The target was the hemolysin expression-modulating protein Hha from Escherichia coli O157:H7.

Target sequence: MSEKPLTKTDYLMRLRRCQTIDTLERVIEKNKYELSDNELAVFYSAADHRLAELTMNKLYDKIPSSVWKFIR

Starting antibody Fv, with its heavy (H:) and light (L:) chains each numbered sequentially: VH: QVQLVQSGAEVKKPGASVKVSCKASGYNFDVLIIHWVRQAPGQGLEWVGWISFDFDATFYAQKFRGRVTMTRDTSISTAYMELSRLRSDDTAVYYCARGLSLLRPPGGRFDPWGRGTLVTVSS VL: QAVLTQPPSVSGAPGQRVTISCTGSSSNIGDRNRVHWYQQLPGTAPKLLIYEDNRRASGVPDRFSGSKSGTSASLAITGLQAEDEADYYCQSYDSSLSSSVFGGGTQLTVL

Modelled complex:
Amino acid sequence: MSEKPLTKTDYLMRLRRCQTIDTLERVIEKNKYELSDNELAVFYSAADHRLAELTMNKLYDKIPSSVWKFIR
Amino acid sequence: QVQLVQSGAEVKKPGASVKVSCKASGYNFDVLIIHWVRQAPGQGLEWVGWISFDFDATFYAQKFRGRVTMTRDTSISTAYMELSRLRSDDTAVYYCARGLSLLRPPGGRFDPWGRGTLVTVSS
Amino acid sequence: QAVLTQPPSVSGAPGQRVTISCTGSSSNIGDRNRVHWYQQLPGTAPKLLIYEDNRRASGVPDRFSGSKSGTSASLAITGLQAEDEADYYCQSYDSSLSSSVFGGGTQLTVL
Repeated sequence: MSEKPLTKTDYLMRLRRCQTIDTLERVIEKNKYELSDNELAVFYSAADHRLAELTMNKLYDKIPSSVWKFIR
Repeated sequence: QVQLVQSGAEVKKPGASVKVSCKASGYNFDVLIIHWVRQAPGQGLEWVGWISFDFDATFYAQKFRGRVTMTRDTSISTAYMELSRLRSDDTAVYYCARGLSLLRPPGGRFDPWGRGTLVTVSS
Repeated sequence: QAVLTQPPSVSGAPGQRVTISCTGSSSNIGDRNRVHWYQQLPGTAPKLLIYEDNRRASGVPDRFSGSKSGTSASLAITGLQAEDEADYYCQSYDSSLSSSVFGGGTQLTVL
């Protein structure tokens, strides 16, 4: 019996529990090998979003395109 | 199974512009990320930049800023790379490749790749 | 100029083992960034071979393996076969450039 696939928002809400980039990287490492390619693409979109939030110390619904130049 | 289909070879004169397309098929993610990588004859791979369909954002390697523009048409899952003010050393095969992540979180591999588009710039 | 350094060429006889090195710096491989490897057969696009340092892509035989230590990575090919003759590229992410970066490529010749 399968459940509905998690959305980007579902993953982002979970990842927003990470308060540091180091914690985010550890959570990514723990979870990435459990995901199919389709799931992984969605998960990484949420992870990139959360990385941007942690870098800018601000929550976003949509990451402004100018933010990406500040993220290493 | 994801496939990337690129437009055909181009021959251009110095000073002109070229626009290469890359259509993704078998892939319906809103989260499509396309990287562009070029390879001059007999040379190695050189990263040009990325376009994210999801974030509606682009990032270009410093060498190409001011000359490259990446765009997309989400309705047909197609990315475009336009390079302007062409010079002879822009002669290369231009590849598109799917990425899974924009930045340093692991997942920065490229899979699959398009077959490449040869752009020849000659006077 | 490639950001990651690879030997320009390596060679081996059929059945032997070869390794291809990929040397980076503290801003890329040394910054906990993963290394991926691509095989490029003559006249074709690169194909993902190894990802996340040591994981094989689908369909890649187990005689291909990868490793990473410090600021360097290595691709090993055992049981070398004629069809392994190709160019091999390493790739990572560089934090100081905010960019994907490649090695200069290694031409493998099977003798």

All structures and effects on binding described here were computed predictions, presumably reasonable but never measured.

## Variant 1: H:57

The H:Ala57Phe variant's predicted affinity for Hha was lower than that of the starting design, which was kept. In CDR-H2, the alanine had only grazed target Ser65 and Trp68, whereas the phenylalanine packed against both. Meanwhile, H:Trp50 lost its contact with target Trp68, and H:Phe55 its contact with target Ser45. The ring may have crowded its neighbours, a reminder that a new contact can come at the expense of old ones.

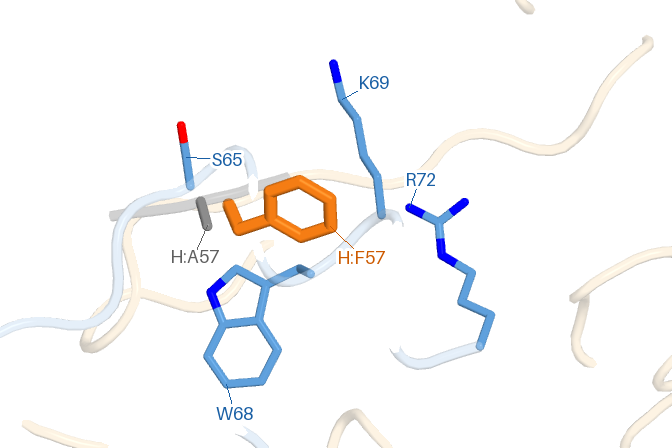
H:Ala57Phe near target Ser65, Trp68, Lys69 and Arg72, with the old side chain gray, the new one orange and target residues blue. These views use one predicted model apiece and draw its polar contacts as dashes; the discussion ignores those that don't recur across predictions.

## Variant 2: H:57, H:102, H:107, L:55

For H:Ala57Tyr, H:Leu102Tyr, H:Gly107Met and L:Arg55Ile together, the prediction showed essentially no effect on binding, and none was kept. H:Tyr57 packed against target Trp68 and hydrogen-bonded to Arg72. In CDR-H3, H:Tyr102 gave up the leucine's contacts with target Asp48 and Trp68 and lay against Ile28 and Tyr44 instead. H:Met107 found no stable partner, while L:Ile55 stayed against target Tyr33. Gains and losses may have cancelled.

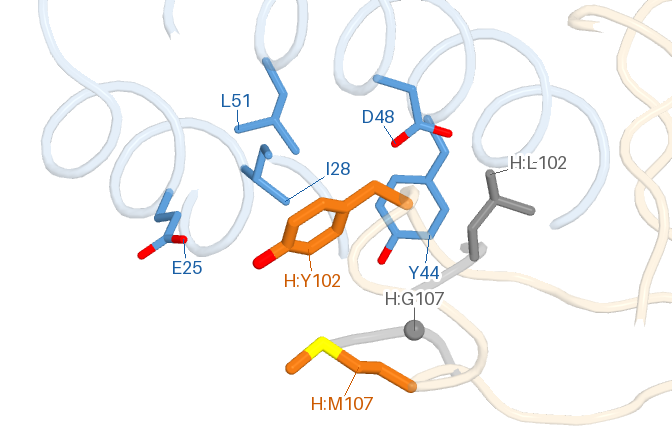
H:Leu102Tyr and H:Gly107Met near target Ile28, Tyr44 and Asp48, with the old binder laid onto the new pose.

## Variant 3: H:102, L:95

The modelled effect of H:Leu102Pro with L:Ser95Ile on binding was about neutral, so the starting design stayed. Proline, which has no backbone NH to donate, lost the backbone hydrogen bond to target Asp48, along with the packing against Trp68. L:Ile95 made no lasting contact. Neighbouring H:Leu103 now packed against target Asp48, which perhaps compensated.

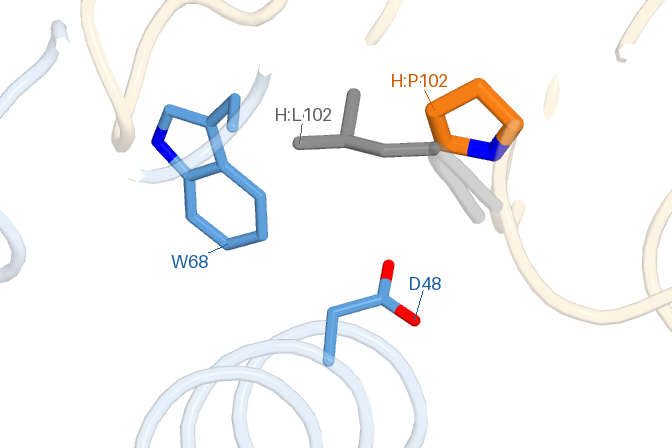
H:Leu102Pro beside target Asp48 and Trp68.

## Variant 4: H:102

With H:Leu102Ile in place, the binder was predicted to slightly outbind the starting design, and it became the best design so far. Isoleucine preserved the backbone hydrogen bond to target Asp48 and the packing against Asp48 and Trp68, and H:Leu103 also came to rest on that aspartate. A side chain branched closer to the backbone may have steadied the loop, although such similar contacts offered no firm explanation.

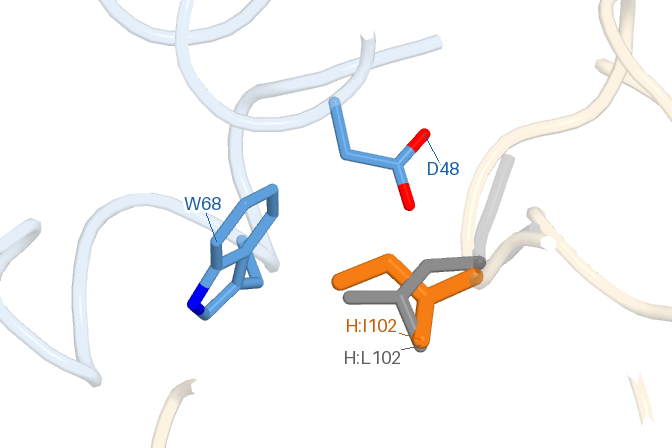
H:Leu102Ile beside target Asp48 and Trp68.

## Variant 5: H:29, H:105, H:106, L:98

Swapped into the best design so far, H:Phe29Ser, H:Pro105Ile, H:Pro106Trp and L:Ser98Leu boosted predicted binding, and all four were carried forward. H:Pro106 in CDR-H3 had offered only a backbone hydrogen bond to target Tyr44. Tryptophan kept that bond, packed against target Leu24, Ile28, Tyr44, Ala47 and Leu51, and hydrogen-bonded to Asp48. Its broad indole ring carries an NH donor, a good match for a hydrophobic helical surface bordered by an acid.

Two other positions joined the interface: H:Ile105 reached target Glu25, and L:Leu98 in CDR-L3 lay against target Lys69 and Arg72. Position H:29 remained out of contact. The tryptophan was the likeliest contributor, but this variant did not isolate it.

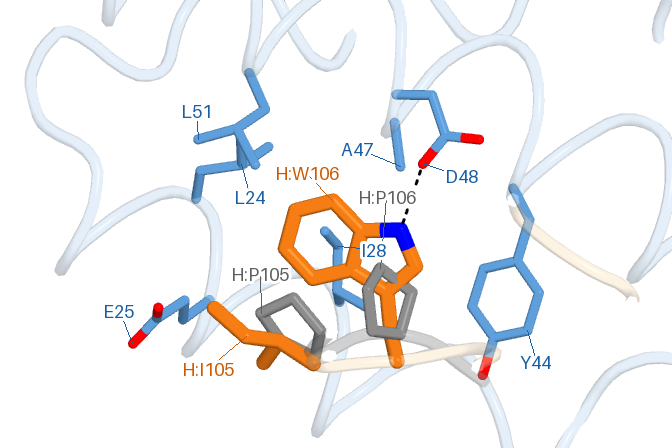
H:Pro106Trp and H:Pro105Ile among target Leu24, Glu25, Ile28, Tyr44, Ala47, Asp48 and Leu51.

## Variant 6: H:57, H:103, H:104, L:93

The variant with H:Ala57Leu, H:Leu103Arg, H:Arg104Gln and L:Tyr93Glu, set against the best design so far, was a weaker predicted binder and was dropped. H:Leu103 had packed against target Asp48, Leu51, Trp68 and Ile71. Arginine retained only Leu51 and formed a salt bridge with target Glu25. H:Gln104 lost the contact with target Arg72, H:Leu57 touched target Trp68 in place of Ser65, and L:Glu93 had no steady partner. Trading hydrophobic packing for a charge pair was one plausible cost.

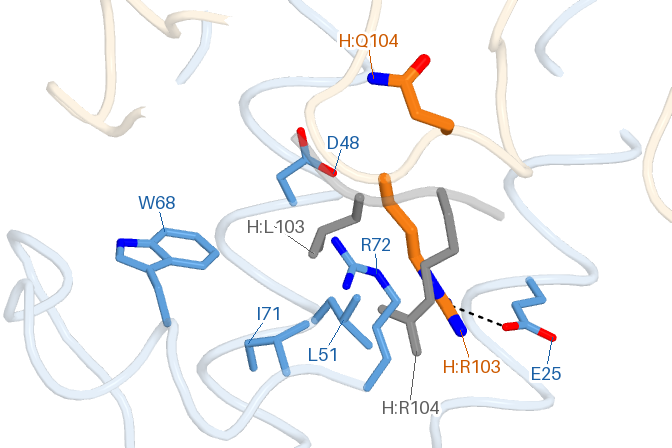
H:Leu103Arg and H:Arg104Gln near target Glu25, Leu51, Trp68, Ile71 and Arg72.

## Variant 7: H:104, L:99

The computed affinity of the variant with H:Arg104Gly and L:Ser99Ala seemed slightly higher than that of the best design so far, and both changes were kept. H:Arg104 had packed against target Arg72 and hydrogen-bonded to its backbone. Glycine did neither, and position L:99 had no steady contact before or after. The contacts therefore did not explain the gain, though separating two positive charges or freeing the loop might have helped.

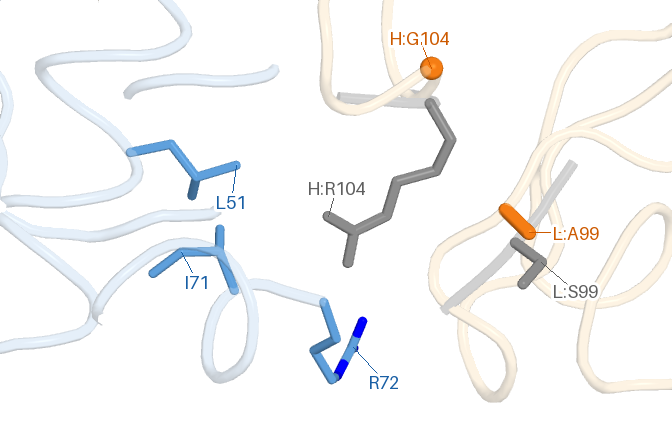
H:Arg104Gly and L:Ser99Ala with target Leu51, Ile71 and Arg72.

## Variant 8: H:111

The prediction for H:Asp111Ser put its effect on binding at about nil, and the aspartate stayed. Neither side chain at this CDR-H3 position held a contact with Hha. Nearby, H:Leu100 gained packing against target Asp37 and Leu40, while H:Val31 lost it against target Ser45, with no evident net benefit.

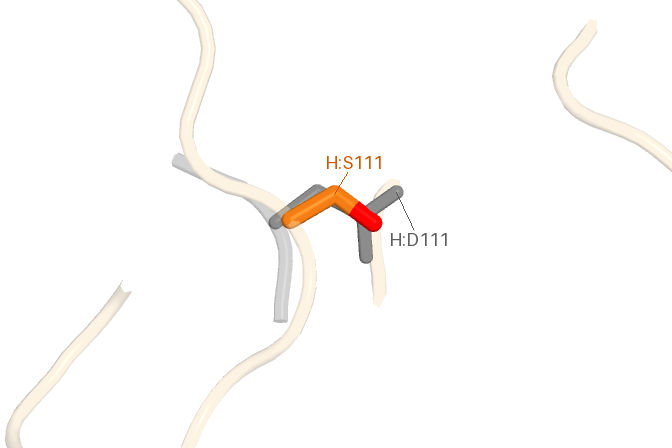
H:Asp111Ser, with no target residue close enough to be drawn.

## Variant 9: H:55

The predicted effect of H:Phe55Gln on binding was roughly neutral, and the change was not adopted. The CDR-H2 phenylalanine had touched target Ser45, Asp48, His49, Ile63 and Trp68, whereas glutamine reached only Trp68. New contacts elsewhere, including a hydrogen bond from H:Arg98 to target Asn38, may have made up the difference. A residue with many contacts was thus not necessarily indispensable.

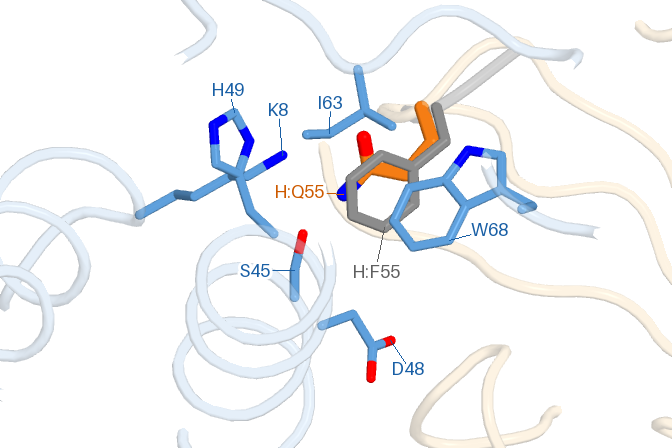
H:Phe55Gln among target Ser45, Asp48, His49, Ile63 and Trp68.

## Variant 10: H:103, H:106, L:34, L:98

With H:Leu103Asn, H:Trp106Tyr, L:Arg34Tyr and L:Leu98Glu in place, the binder was predicted to underperform the best design so far and was set aside. H:Asn103 lost target Trp68 and Ile71. H:Tyr106 still hydrogen-bonded to target Asp48 but no longer reached Leu24 or Leu51. L:Tyr34 replaced a salt bridge to target Glu29 with hydrogen bonds to Glu29 and Lys32, and L:Glu98 formed a salt bridge with target Arg72 while losing Lys69. The new polar contacts apparently did not repay the lost packing.

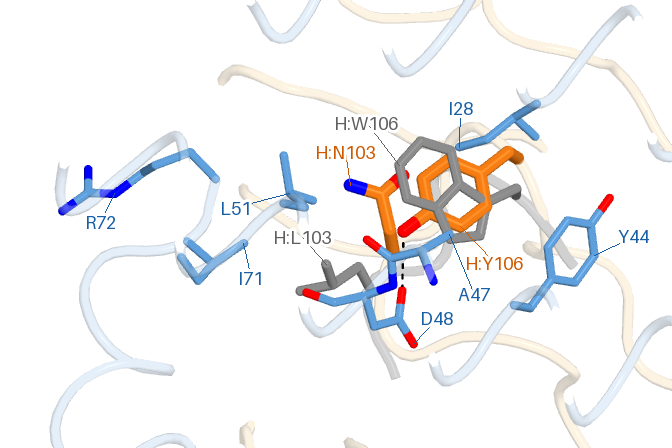
H:Trp106Tyr and H:Leu103Asn near target Ile28, Tyr44, Asp48, Leu51 and Ile71.

## Variant 11: H:57

Swapped into the best design so far, H:Ala57His left predicted binding about unchanged and was not kept. Histidine retained the alanine's contact with target Ser65 and added Trp68, but H:Trp50 lost its own contact with that tryptophan, as it had with every larger residue at H:57. H:Phe59 and L:Leu98 also parted from target Lys69. The contacts did not clearly show why histidine was tolerated when phenylalanine was not.

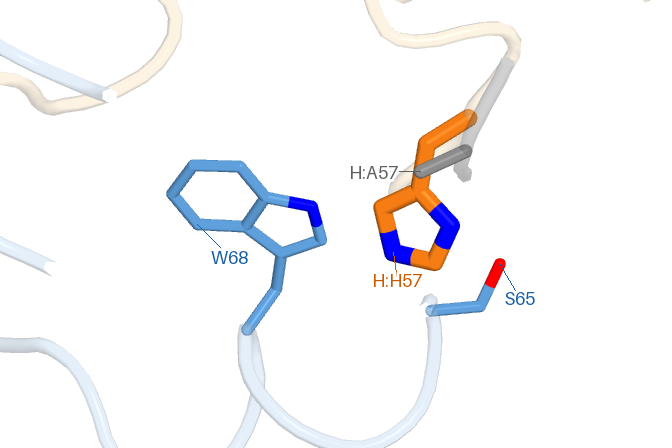
H:Ala57His beside target Ser65 and Trp68.

## Variant 12: H:55, H:100, H:107, L:55

The variant with H:Phe55Leu, H:Leu100Phe, H:Gly107Pro and L:Arg55Lys, set against the best design so far, was a far weaker binder in the prediction and was discarded. H:Leu55 kept only target Trp68, although glutamine had done the same without penalty. In CDR-H3, H:Phe100 left target Tyr44 for Asp37 and Leu40 while keeping Ala41, and H:Pro107 packed against that tyrosine. L:Lys55 lost the hydrogen bond to target Tyr33. Added bulk and stiffness in CDR-H3 were plausible causes, but no change was isolated.

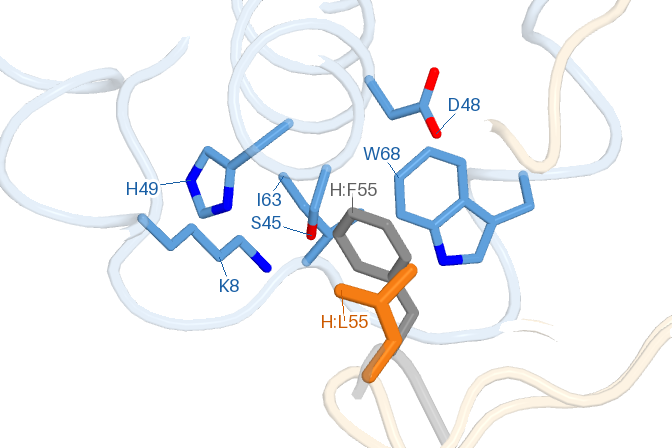
H:Phe55Leu among target Ser45, Asp48, His49, Ile63 and Trp68.

## Variant 13: H:27, H:98, H:100, L:32

With H:Tyr27Trp, H:Arg98Tyr, H:Leu100Met and L:Arg32Tyr, modelled affinity was lower than that of the best design so far, which stood. Two salt bridges disappeared, from H:Arg98 to target Asp37 and from L:Arg32 to target Glu25. H:Trp27 gained packing against target Asn38, and H:Met100 exchanged target Ala41 for Asp37 and Leu40. Neutral rings probably suited these acidic sites less well than arginines, though the methionine may also have contributed.

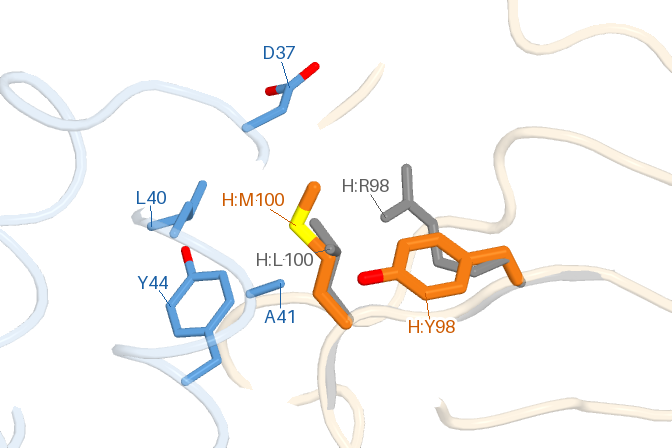
H:Leu100Met and H:Arg98Tyr near target Asp37, Leu40, Ala41 and Tyr44.

## Variant 14: H:54

The computed effect of H:Asp54Tyr on binding came out slightly unfavorable, and the aspartate was retained. This CDR-H2 residue had formed a salt bridge with target Lys8 and a hydrogen bond to Ser45. Tyrosine packed against the lysine and hydrogen-bonded to it, but lost both the charge pairing and the bond to the serine. The site seemed modestly to prefer a short carboxylate that could serve both partners.

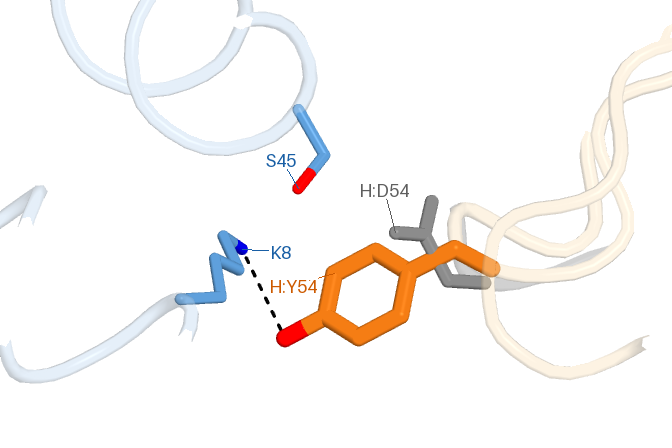
H:Asp54Tyr beside target Lys8 and Ser45.

## Variant 15: H:104, H:105, H:106, L:98

The joint effect of H:Gly104Arg, H:Ile105Pro, H:Trp106Phe and L:Leu98Ser on predicted binding was detrimental, and none was kept. H:Phe106 covered the same hydrophobic patch as tryptophan but had no side-chain donor for target Asp48. The other changes restored starting residues: L:Ser98 gave up the packing against target Lys69 and Arg72, H:Arg104 only brushed target Arg72, and H:Pro105 rested on target Glu25 and Leu51. The missing hydrogen bond and the lost light-chain packing could each have mattered.

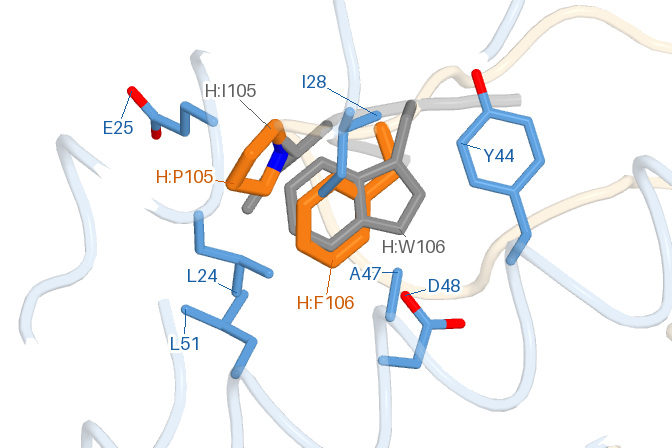
H:Trp106Phe and H:Ile105Pro among target Leu24, Glu25, Ile28, Tyr44, Asp48 and Leu51.

## Variant 16: H:55, H:100, H:106, L:55

With H:Phe55Thr, H:Leu100Phe, H:Trp106Ser and L:Arg55Lys in place, the binder was predicted to fall far short of the best design so far and was rejected. H:Ser106 hydrogen-bonded to target Asp48 and touched Tyr44 but lost Leu24, Ile28, Ala47 and Leu51, suggesting that a donor alone could not replace the ring. H:Thr55 scarcely reached Hha, H:Phe100 added target Asp37, and L:Lys55 kept its contacts with target Tyr33. Those last two changes had also accompanied the large drop in variant 12, so the serine could not take all the blame.

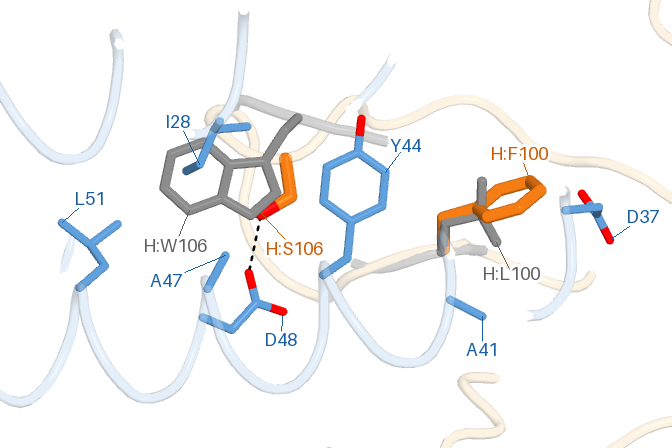
H:Trp106Ser and H:Leu100Phe near target Ile28, Asp37, Ala41, Tyr44, Asp48 and Leu51.

## Variant 17: H:56, H:100, H:107, L:55

Swapped into the best design so far, H:Asp56Met, H:Leu100Met, H:Gly107Phe and L:Arg55Val impaired modelled binding and were not carried forward. H:Phe107 settled against target Ile28 and Tyr44, while the unchanged H:Trp106 lost target Tyr44, Ala47 and its hydrogen bond to Asp48. The two rings may have competed for one surface. L:Val55 also nearly lost touch with target Tyr33, H:Met100 added target Leu40, and H:Met56 remained peripheral.

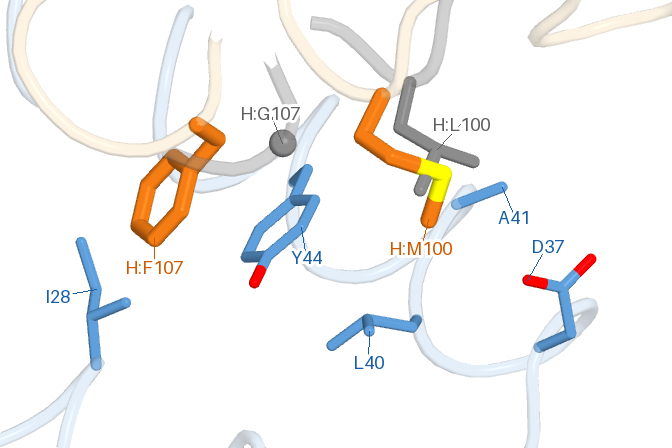
H:Leu100Met and H:Gly107Phe near target Ile28, Leu40, Ala41 and Tyr44.

## Variant 18: H:28, H:50

The variant with H:Asn28Val and H:Trp50Met, set against the best design so far, was predicted to be a roughly equivalent binder, and neither change was kept. H:Asn28 had only skimmed target Val42, H:Trp50 had packed against target Trp68, and neither replacement held a contact. H:Ala57 now touched target Trp68, which perhaps had enough binder neighbours to spare one.

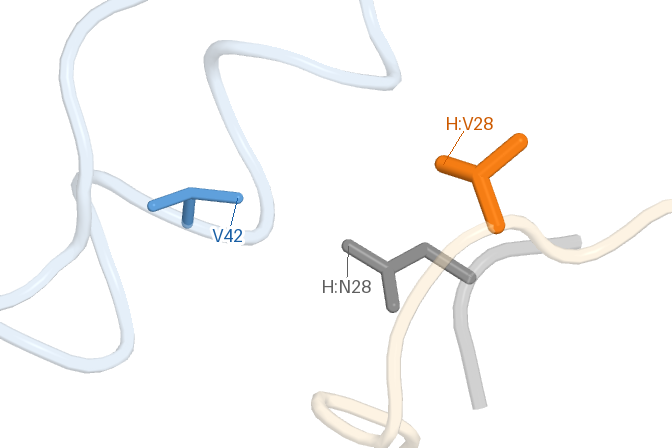
H:Asn28Val near target Val42.

## The final design and what Hha favored

Variant 7 was the best overall and was predicted to bind far better than the starting design. It carried H:Phe29Ser, H:Leu102Ile, H:Arg104Gly, H:Pro105Ile, H:Pro106Trp, L:Ser98Leu and L:Ser99Ala, and its interface was modelled with confidence.

Final sequence: VH: QVQLVQSGAEVKKPGASVKVSCKASGYNSDVLIIHWVRQAPGQGLEWVGWISFDFDATFYAQKFRGRVTMTRDTSISTAYMELSRLRSDDTAVYYCARGLSILGIWGGRFDPWGRGTLVTVSS VL: QAVLTQPPSVSGAPGQRVTISCTGSSSNIGDRNRVHWYQQLPGTAPKLLIYEDNRRASGVPDRFSGSKSGTSASLAITGLQAEDEADYYCQSYDSSLLASVFGGGTQLTVL

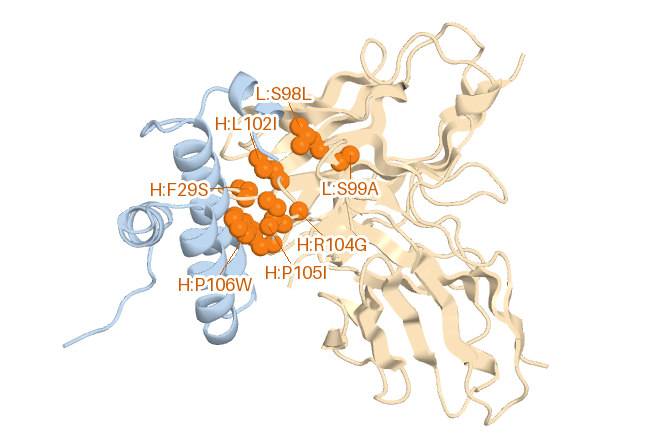
The final complex, with Hha pale blue, the binder pale orange and side chains that differ from the start shown as orange spheres.

The predictions favored a hydrophobic CDR-H3 laid across the target helices around Tyr44, Asp48 and Trp68. Tryptophan at H:106 supplied both a broad ring and a donor for target Asp48. Aliphatic side chains did the surrounding packing: H:Leu100 on target Ala41 and Tyr44, H:Ile102 on target Asp48 and Trp68, H:Leu103 on target Leu51, Trp68 and Ile71, and L:Leu98 on target Lys69 and Arg72. Of these positions, only H:102 was changed alone, so the other preferences were inferred from grouped changes.

Around this core, the predictions favored keeping complementary charges: H:Asp54 with target Lys8, H:Arg98 with target Asp37, and L:Arg32 and L:Arg34 with target Glu25 and Glu29. L:Arg55 hydrogen-bonded to target Tyr33, and L:Glu52, never varied, paired with target Lys32. H:Trp50 and H:Phe55 were more replaceable than their contacts suggested, and enlarging H:Ala57 brought no benefit. The changes to avoid, judging from the variants with weaker predicted binding, were smaller residues at H:106, polar residues at H:103, phenylalanine or methionine at H:100, proline or phenylalanine at H:107, and neutral replacements for the salt-bridging side chains.